User: An arginine on a strand of the target stands out in a site otherwise rich in threonines and hydrophobic side chains. The target is a peptidase A2 domain-containing protein from Candidatus Hakubella thermalkaliphila, possibly just one domain of it.

Target: MIRFPYLRIGNDSYPVIPIRLYGPDGNVLTRALLDSGARISLFQADLAQAIGVDVESGEPIYLEGIGGRILGYTHTLTYEINGHTFIGRIAFSRELLISFNLPGRHGFFENFAVVFDESRQEIRLLTE

Starting nanobody: QVQLVESGGGLVQVGGSLRLSCVVSGSISGPTAIGWYRQAPGKRREMVADIIYTGSTNYAGSVKGRFTISRDNAKKTSYLQMNNVKPEDTGVYYCRLLTWKVYWGQGTQVTVSS

Here is the predicted structure of the unmutated complex.
Amino acid sequence: MIRFPYLRIGNDSYPVIPIRLYGPDGNVLTRALLDSGARISLFQADLAQAIGVDVESGEPIYLEGIGGRILGYTHTLTYEINGHTFIGRIAFSRELLISFNLPGRHGFFENFAVVFDESRQEIRLLTE
Amino acid sequence: QVQLVESGGGLVQVGGSLRLSCVVSGSISGPTAIGWYRQAPGKRREMVADIIYTGSTNYAGSVKGRFTISRDNAKKTSYLQMNNVKPEDTGVYYCRLLTWKVYWGQGTQVTVSS
Repeated sequence: MIRFPYLRIGNDSYPVIPIRLYGPDGNVLTRALLDSGARISLFQADLAQAIGVDVESGEPIYLEGIGGRILGYTHTLTYEINGHTFIGRIAFSRELLISFNLPGRHGFFENFAVVFDESRQEIRLLTE
Repeated sequence: QVQLVESGGGLVQVGGSLRLSCVVSGSISGPTAIGWYRQAPGKRREMVADIIYTGSTNYAGSVKGRFTISRDNAKKTSYLQMNNVKPEDTGVYYCRLLTWKVYWGQGTQVTVSS
């Protein structure tokens, strides 16, 4: 079981967790907002470049979200959360303009049972 | 020390079938994904299909319904069953193993003739 306190930003707290992505040329630590409504795991393209992943070599996919449709490219990657290693399908997009990466049902939530504990202001990931 | 050996490539007629195999040797621990990628002359290498340690599979849109990926964990072998092949399926097919790092096979040529 893995636990993270919510990230405090101003007067609000958000279910944001650290995630390490692994690629051919290294790894990068980033942060991701957990949103159980996200179908596809979507990460900023700059992260792919940092780890040596050619964004456009992935399978193209259109993602419907805030303000319309965006283009991403799906890659199967190793990622790590609190020392635990997982493999999932992650889409990178050069069109992602929000402050946080968005893990989704595919590539992320399928590896966990996730508890959003508002009373304790914490996330718990229950590993299989 | 980890090695991937592909086999089963060759010449196949349009509408025919071909089965590719990838045997993994060496010690591997932890989550894995195994997949097939292809590269036609003058084009970049593209994903065809993969299967991750959970059993979940994914396919490129161009091969859905025609190709099937599977694996036999006891034999450390992945299979790509290619049915109803088309000229655009011609290329070098590579086996890819993902652990904490990426391993590639040497590639096997598939040529679809009319």

How do they meet?

Expert: All structures here are predictions, and every outcome is computed from them, not measured. With each chain numbered sequentially, that arginine is Arg89, and it faces the nanobody's CDR2. Nearby target Ile87 is surrounded by side chains from all three CDRs.

User: The first trial is Ala33Thr, in CDR1. What happens?

Expert: The modelled interaction gets weaker. Ala33 rests against target Ile87, whereas the threonine variant has no reliable pose. A branched side chain may need more room than is available.

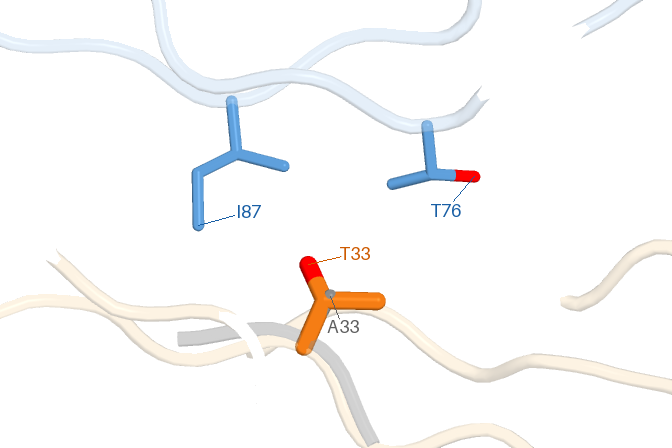
Ala33Thr overlaid on the earlier pose near target Thr76 and Ile87, with the old side chain gray, the new orange and target residues blue. Only one of the repeated predictions is pictured each time, with dashes for its possible hydrogen bonds; a bond that most other predictions lack is treated as absent in the text.

User: What about Ala33Tyr/Asp50Tyr?

Expert: This pair also weakens the modelled interaction. Besides replacing the alanine, it removes CDR2's Asp50, which hydrogen-bonds to target Thr76 and makes a salt bridge and a backbone hydrogen bond with Arg89. No convincing complex emerges, and either mutation could be responsible.

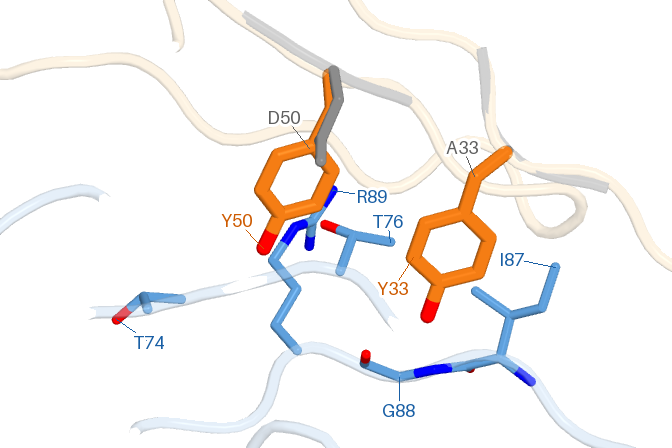
Ala33Tyr/Asp50Tyr overlaid on the earlier pose near target Thr76, Ile87 and Arg89.

User: And Leu98Phe, in CDR3?

Expert: The prediction is a weaker interaction. Leu98 nestles against target Thr76, Leu77 and Ile87. Phenylalanine is hydrophobic too, but docking becomes uncertain, perhaps because its rigid ring is too bulky.

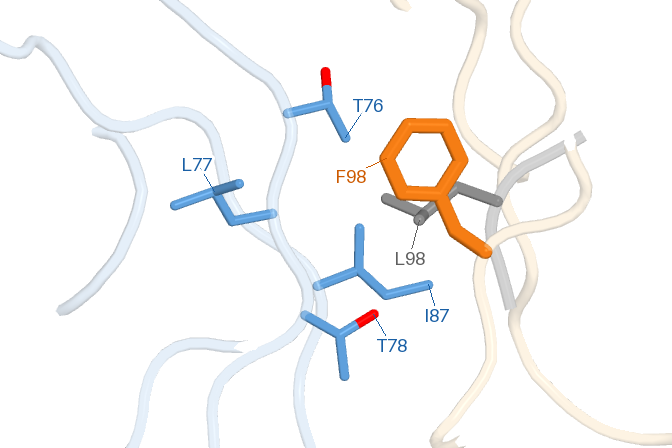
Leu98Phe beside target Thr76, Leu77 and Ile87.

User: How does Tyr53Thr fare in CDR2?

Expert: It comes out weaker in the model. Tyr53 lies against target Ile87 and hydrogen-bonds to Asn111. Threonine keeps a hydroxyl but lacks the ring's reach and surface, which may explain why the pose is unreliable.

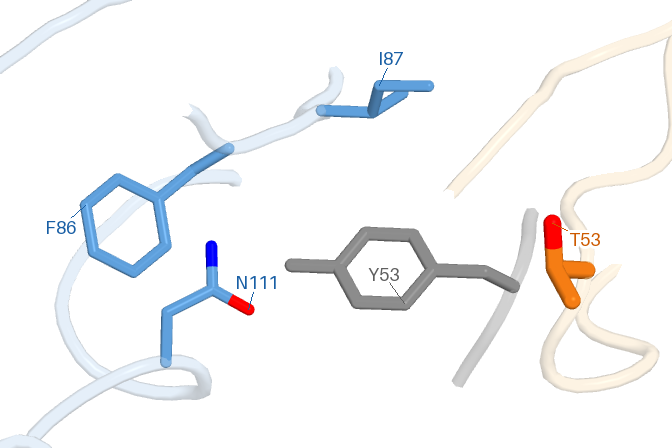
Tyr53Thr near target Phe86, Ile87 and Asn111.

User: Suppose the mutation is Asp50Ser.

Expert: The modelled interaction weakens, with no dependable pose. Serine could in principle hydrogen-bond to target Thr76, but it cannot replace aspartate's salt bridge to Arg89. That suggests the charge matters.

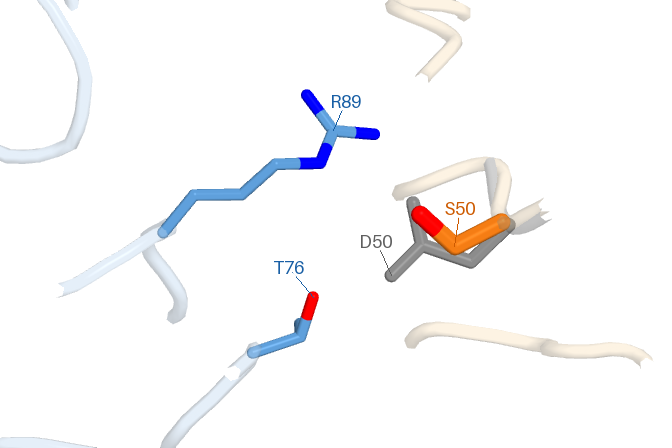
Asp50Ser overlaid on the earlier pose near target Thr76 and Arg89.

User: What does Tyr53Gln do?

Expert: It leaves the modelled interaction weaker and the placement uncertain. Glutamine is longer than threonine and can form hydrogen bonds, yet it probably covers target Ile87 less well than an aromatic ring does.

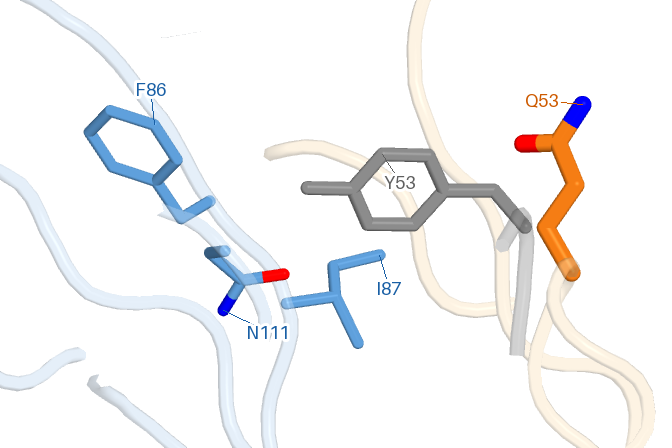
Tyr53Gln near target Phe86, Ile87 and Asn111.

User: Next is Ile51Val, also in CDR2.

Expert: The modelled interaction gets stronger, and this variant replaces the starting design as the incumbent, the best so far. Isoleucine and the smaller valine both only graze target Arg89, so the contacts do not explain the gain.

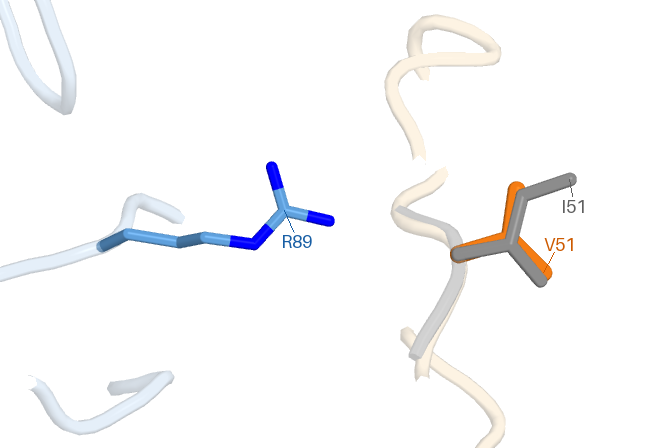
Ile51Val near target Arg89.

User: With Val51 in place, what about Asp50Tyr alone?

Expert: The result is a much weaker modelled interaction, without a trustworthy pose. A large, neutral ring replaces the carboxylate that links target Thr76 and Arg89. Lost charge pairing fits the serine result too, and crowding may add to it.

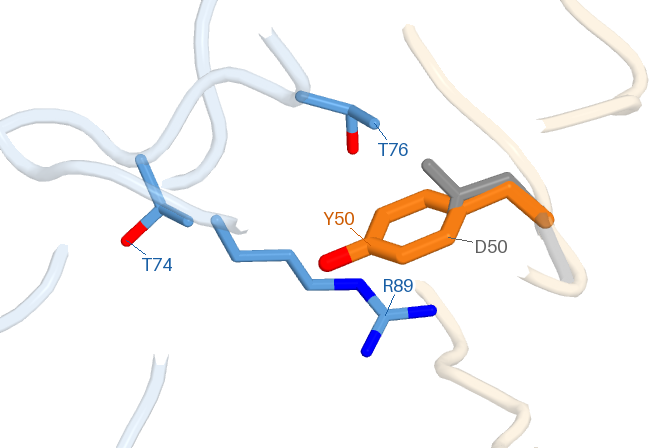
Asp50Tyr overlaid on the earlier pose near target Thr74, Thr76 and Arg89.

User: How about Trp100Lys, in CDR3?

Expert: The modelled interaction becomes much stronger, making this the incumbent. Tryptophan hardly reaches target Thr78. Lysine lies against target Tyr22 and Thr85 and forms a salt bridge with Glu80, so its hydrocarbon stem and charged tip both seem useful. Elsewhere, binder Val102 gains contact with target Pro24, while binder Tyr53 loses its hydrogen bond to Asn111, a bond that appears dispensable.

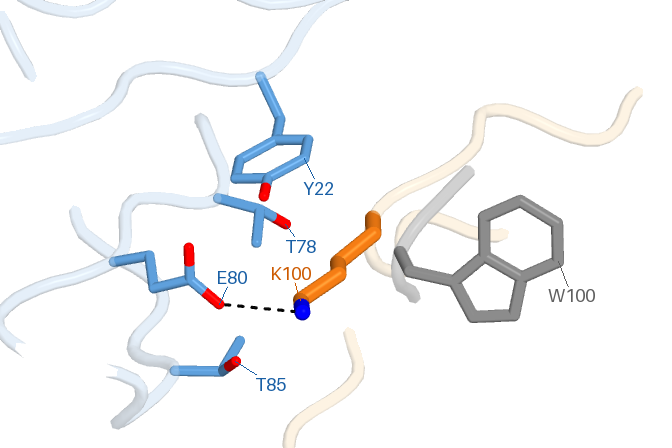
Trp100Lys among target Tyr22, Thr78, Glu80 and Thr85.

User: And Thr57Asp, in CDR2?

Expert: The modelled interaction is essentially unchanged, so the incumbent stays. Either residue only brushes target Arg89, and the added charge forms no salt bridge. Framework Arg44 of the binder picks up contact with target Glu56, to no evident benefit.

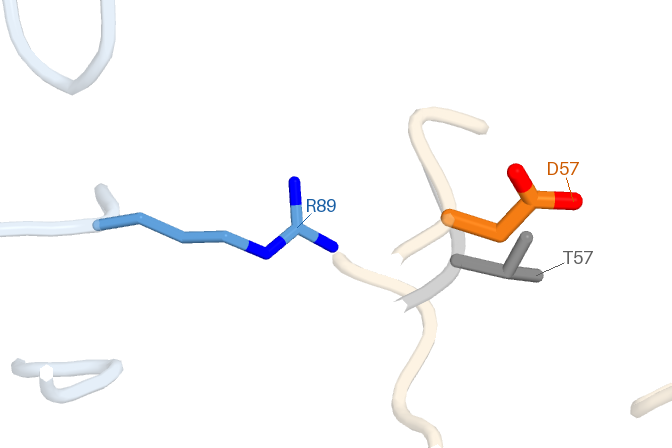
Thr57Asp near target Arg89.

User: What comes of Tyr53Asp?

Expert: A weaker modelled interaction. Tyrosine covers target Ile87, whereas aspartate keeps no lasting contact, and binder Leu98 loses touch with Ile87 too. Threonine, glutamine and aspartate all lack the ring, pointing to nonpolar packing as this position's main job.

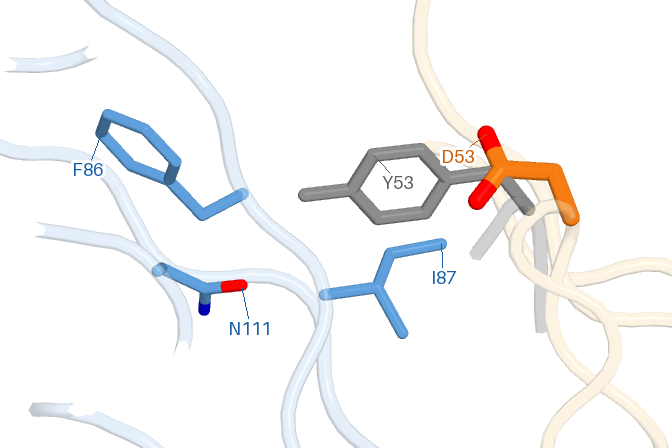
Tyr53Asp near target Phe86, Ile87 and Asn111.

User: What if Asp50Leu/Leu98Tyr are combined?

Expert: The modelled interaction weakens sharply, and the pose is in doubt. Leucine cannot reproduce Asp50's polar bonds to target Thr76 and Arg89, while tyrosine brings a ring to where Leu98 meets Thr76, Leu77 and Ile87. Both resemble earlier setbacks, but their shares cannot be separated.

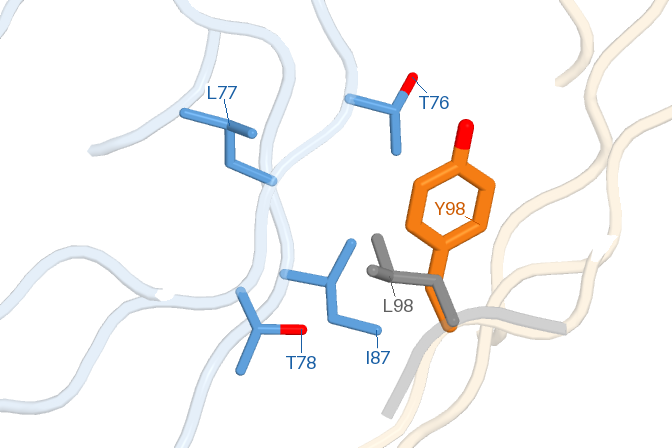
The pair's Leu98Tyr mutation overlaid on the earlier pose near target Thr76, Leu77 and Ile87.

User: And Leu98Thr/Val102Ile, both in CDR3?

Expert: Together they strengthen the modelled interaction and are carried forward. Of leucine's target partners, Thr98 keeps only Leu77, and Ile102 sits against target Pro24 as valine does. Binder Arg96 gains a hydrogen bond to the backbone of target Thr76, and binder Met47 meets target Glu59, though binder Lys100 lets go of Thr85. A smaller residue at 98 may let the surfaces settle differently, but neither mutation can be credited alone.

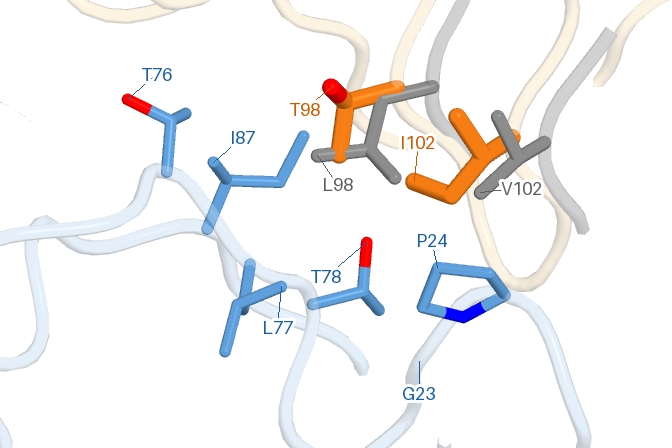
Leu98Thr/Val102Ile near target Pro24, Thr76, Leu77 and Ile87.

User: From there, what does Thr98Leu/Lys100Pro give?

Expert: The modelled interaction is far weaker. Leucine regains target Thr76 and Ile87, but proline only skims Thr78 and Thr85, giving up lysine's contact with Tyr22 and salt bridge to Glu80. Binder Pro31 and Met47 also part from target Thr85 and Glu59, respectively. Losing lysine is a plausible cause, as is proline's backbone constraint, though the pair isolates neither.

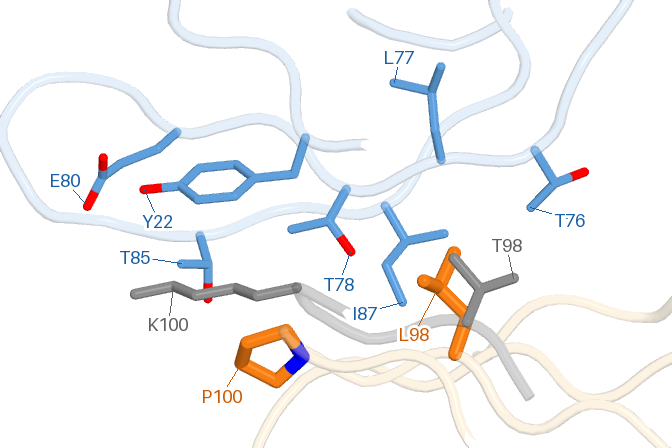
Thr98Leu/Lys100Pro near target Tyr22, Leu77, Glu80 and Ile87.

User: How does Ala33Lys compare with the incumbent?

Expert: Its modelled interaction is much weaker. Alanine's contact with target Ile87 gives way to an uncertain pose. Every replacement tried here is larger, consistent with a tight space, and a positive charge near target Arg89 could make matters worse.

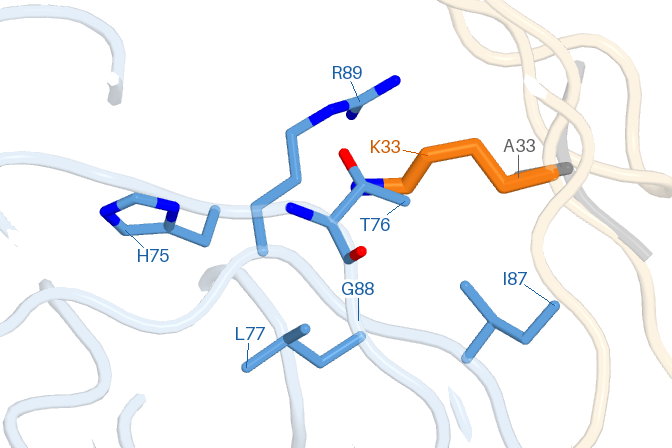
Ala33Lys overlaid on the earlier pose near target Thr76, Ile87 and Arg89.

User: What about Asp50Tyr on this incumbent?

Expert: Again the modelled interaction weakens greatly, with no credible docking. The CDR3 gains apparently cannot make up for losing aspartate's bonds to target Thr76 and Arg89.

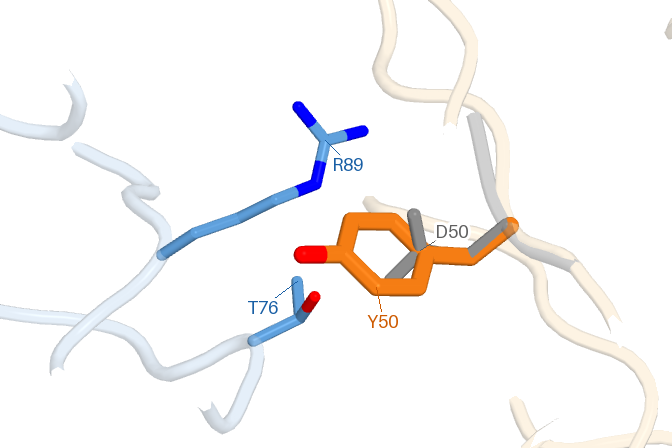
Asp50Tyr overlaid on the earlier pose near target Thr76 and Arg89.

User: And Lys100Met?

Expert: Methionine makes the modelled interaction weaker. It keeps contact with target Tyr22 and adds Thr85, but cannot form the salt bridge to Glu80. Binder Pro31 and Met47 again lose their contacts with target Thr85 and Glu59. Since methionine roughly matches lysine's shape, the missing charge is the likeliest explanation.

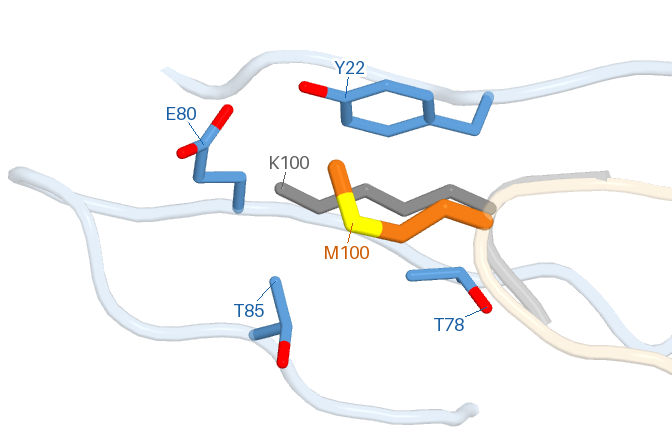
Lys100Met among target Tyr22, Thr78, Glu80 and Thr85.

User: Which design is best overall?

Expert: The one carrying Ile51Val/Leu98Thr/Trp100Lys/Val102Ile. Its interface is confidently predicted, and its modelled interaction is far stronger than the starting design's.

Final nanobody: QVQLVESGGGLVQVGGSLRLSCVVSGSISGPTAIGWYRQAPGKRREMVADVIYTGSTNYAGSVKGRFTISRDNAKKTSYLQMNNVKPEDTGVYYCRLTTKKIYWGQGTQVTVSS

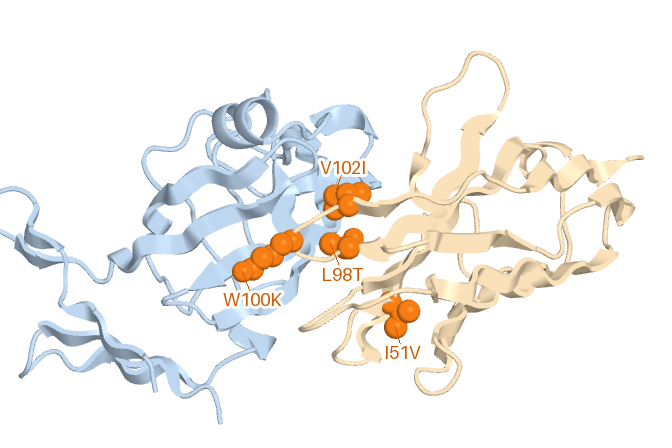
The final complex, with the target pale blue, the binder pale orange and side chains differing from the start as orange spheres.

User: So what does this target want from a binder?

Expert: The predictions favor two charge pairs flanking a hydrophobic patch. Binder Asp50 serves target Arg89 and Thr76, while binder Lys100 reaches target Glu80 and lies along Tyr22. Between them, target Ile87 suits a small Ala33 and an aromatic Tyr53, alongside binder Pro31 and Ile52. Compact Thr98 against target Leu77 is favored together with hydrophobic Ile102 against target Pro24, and Val51 helps for unclear reasons.

The final model also has binder Ser56 and Asn58 at target Arg89, binder Arg44 paired with target Asp54, and backbone hydrogen bonds from binder Gly61 and Thr99 to target Glu59 and Thr78, though no trial mutates those positions.

The predictions argue against enlarging binder position 33, removing the charge at 50 or 100, swapping the ring at 53 for a smaller polar side chain, or putting an aromatic ring at 98.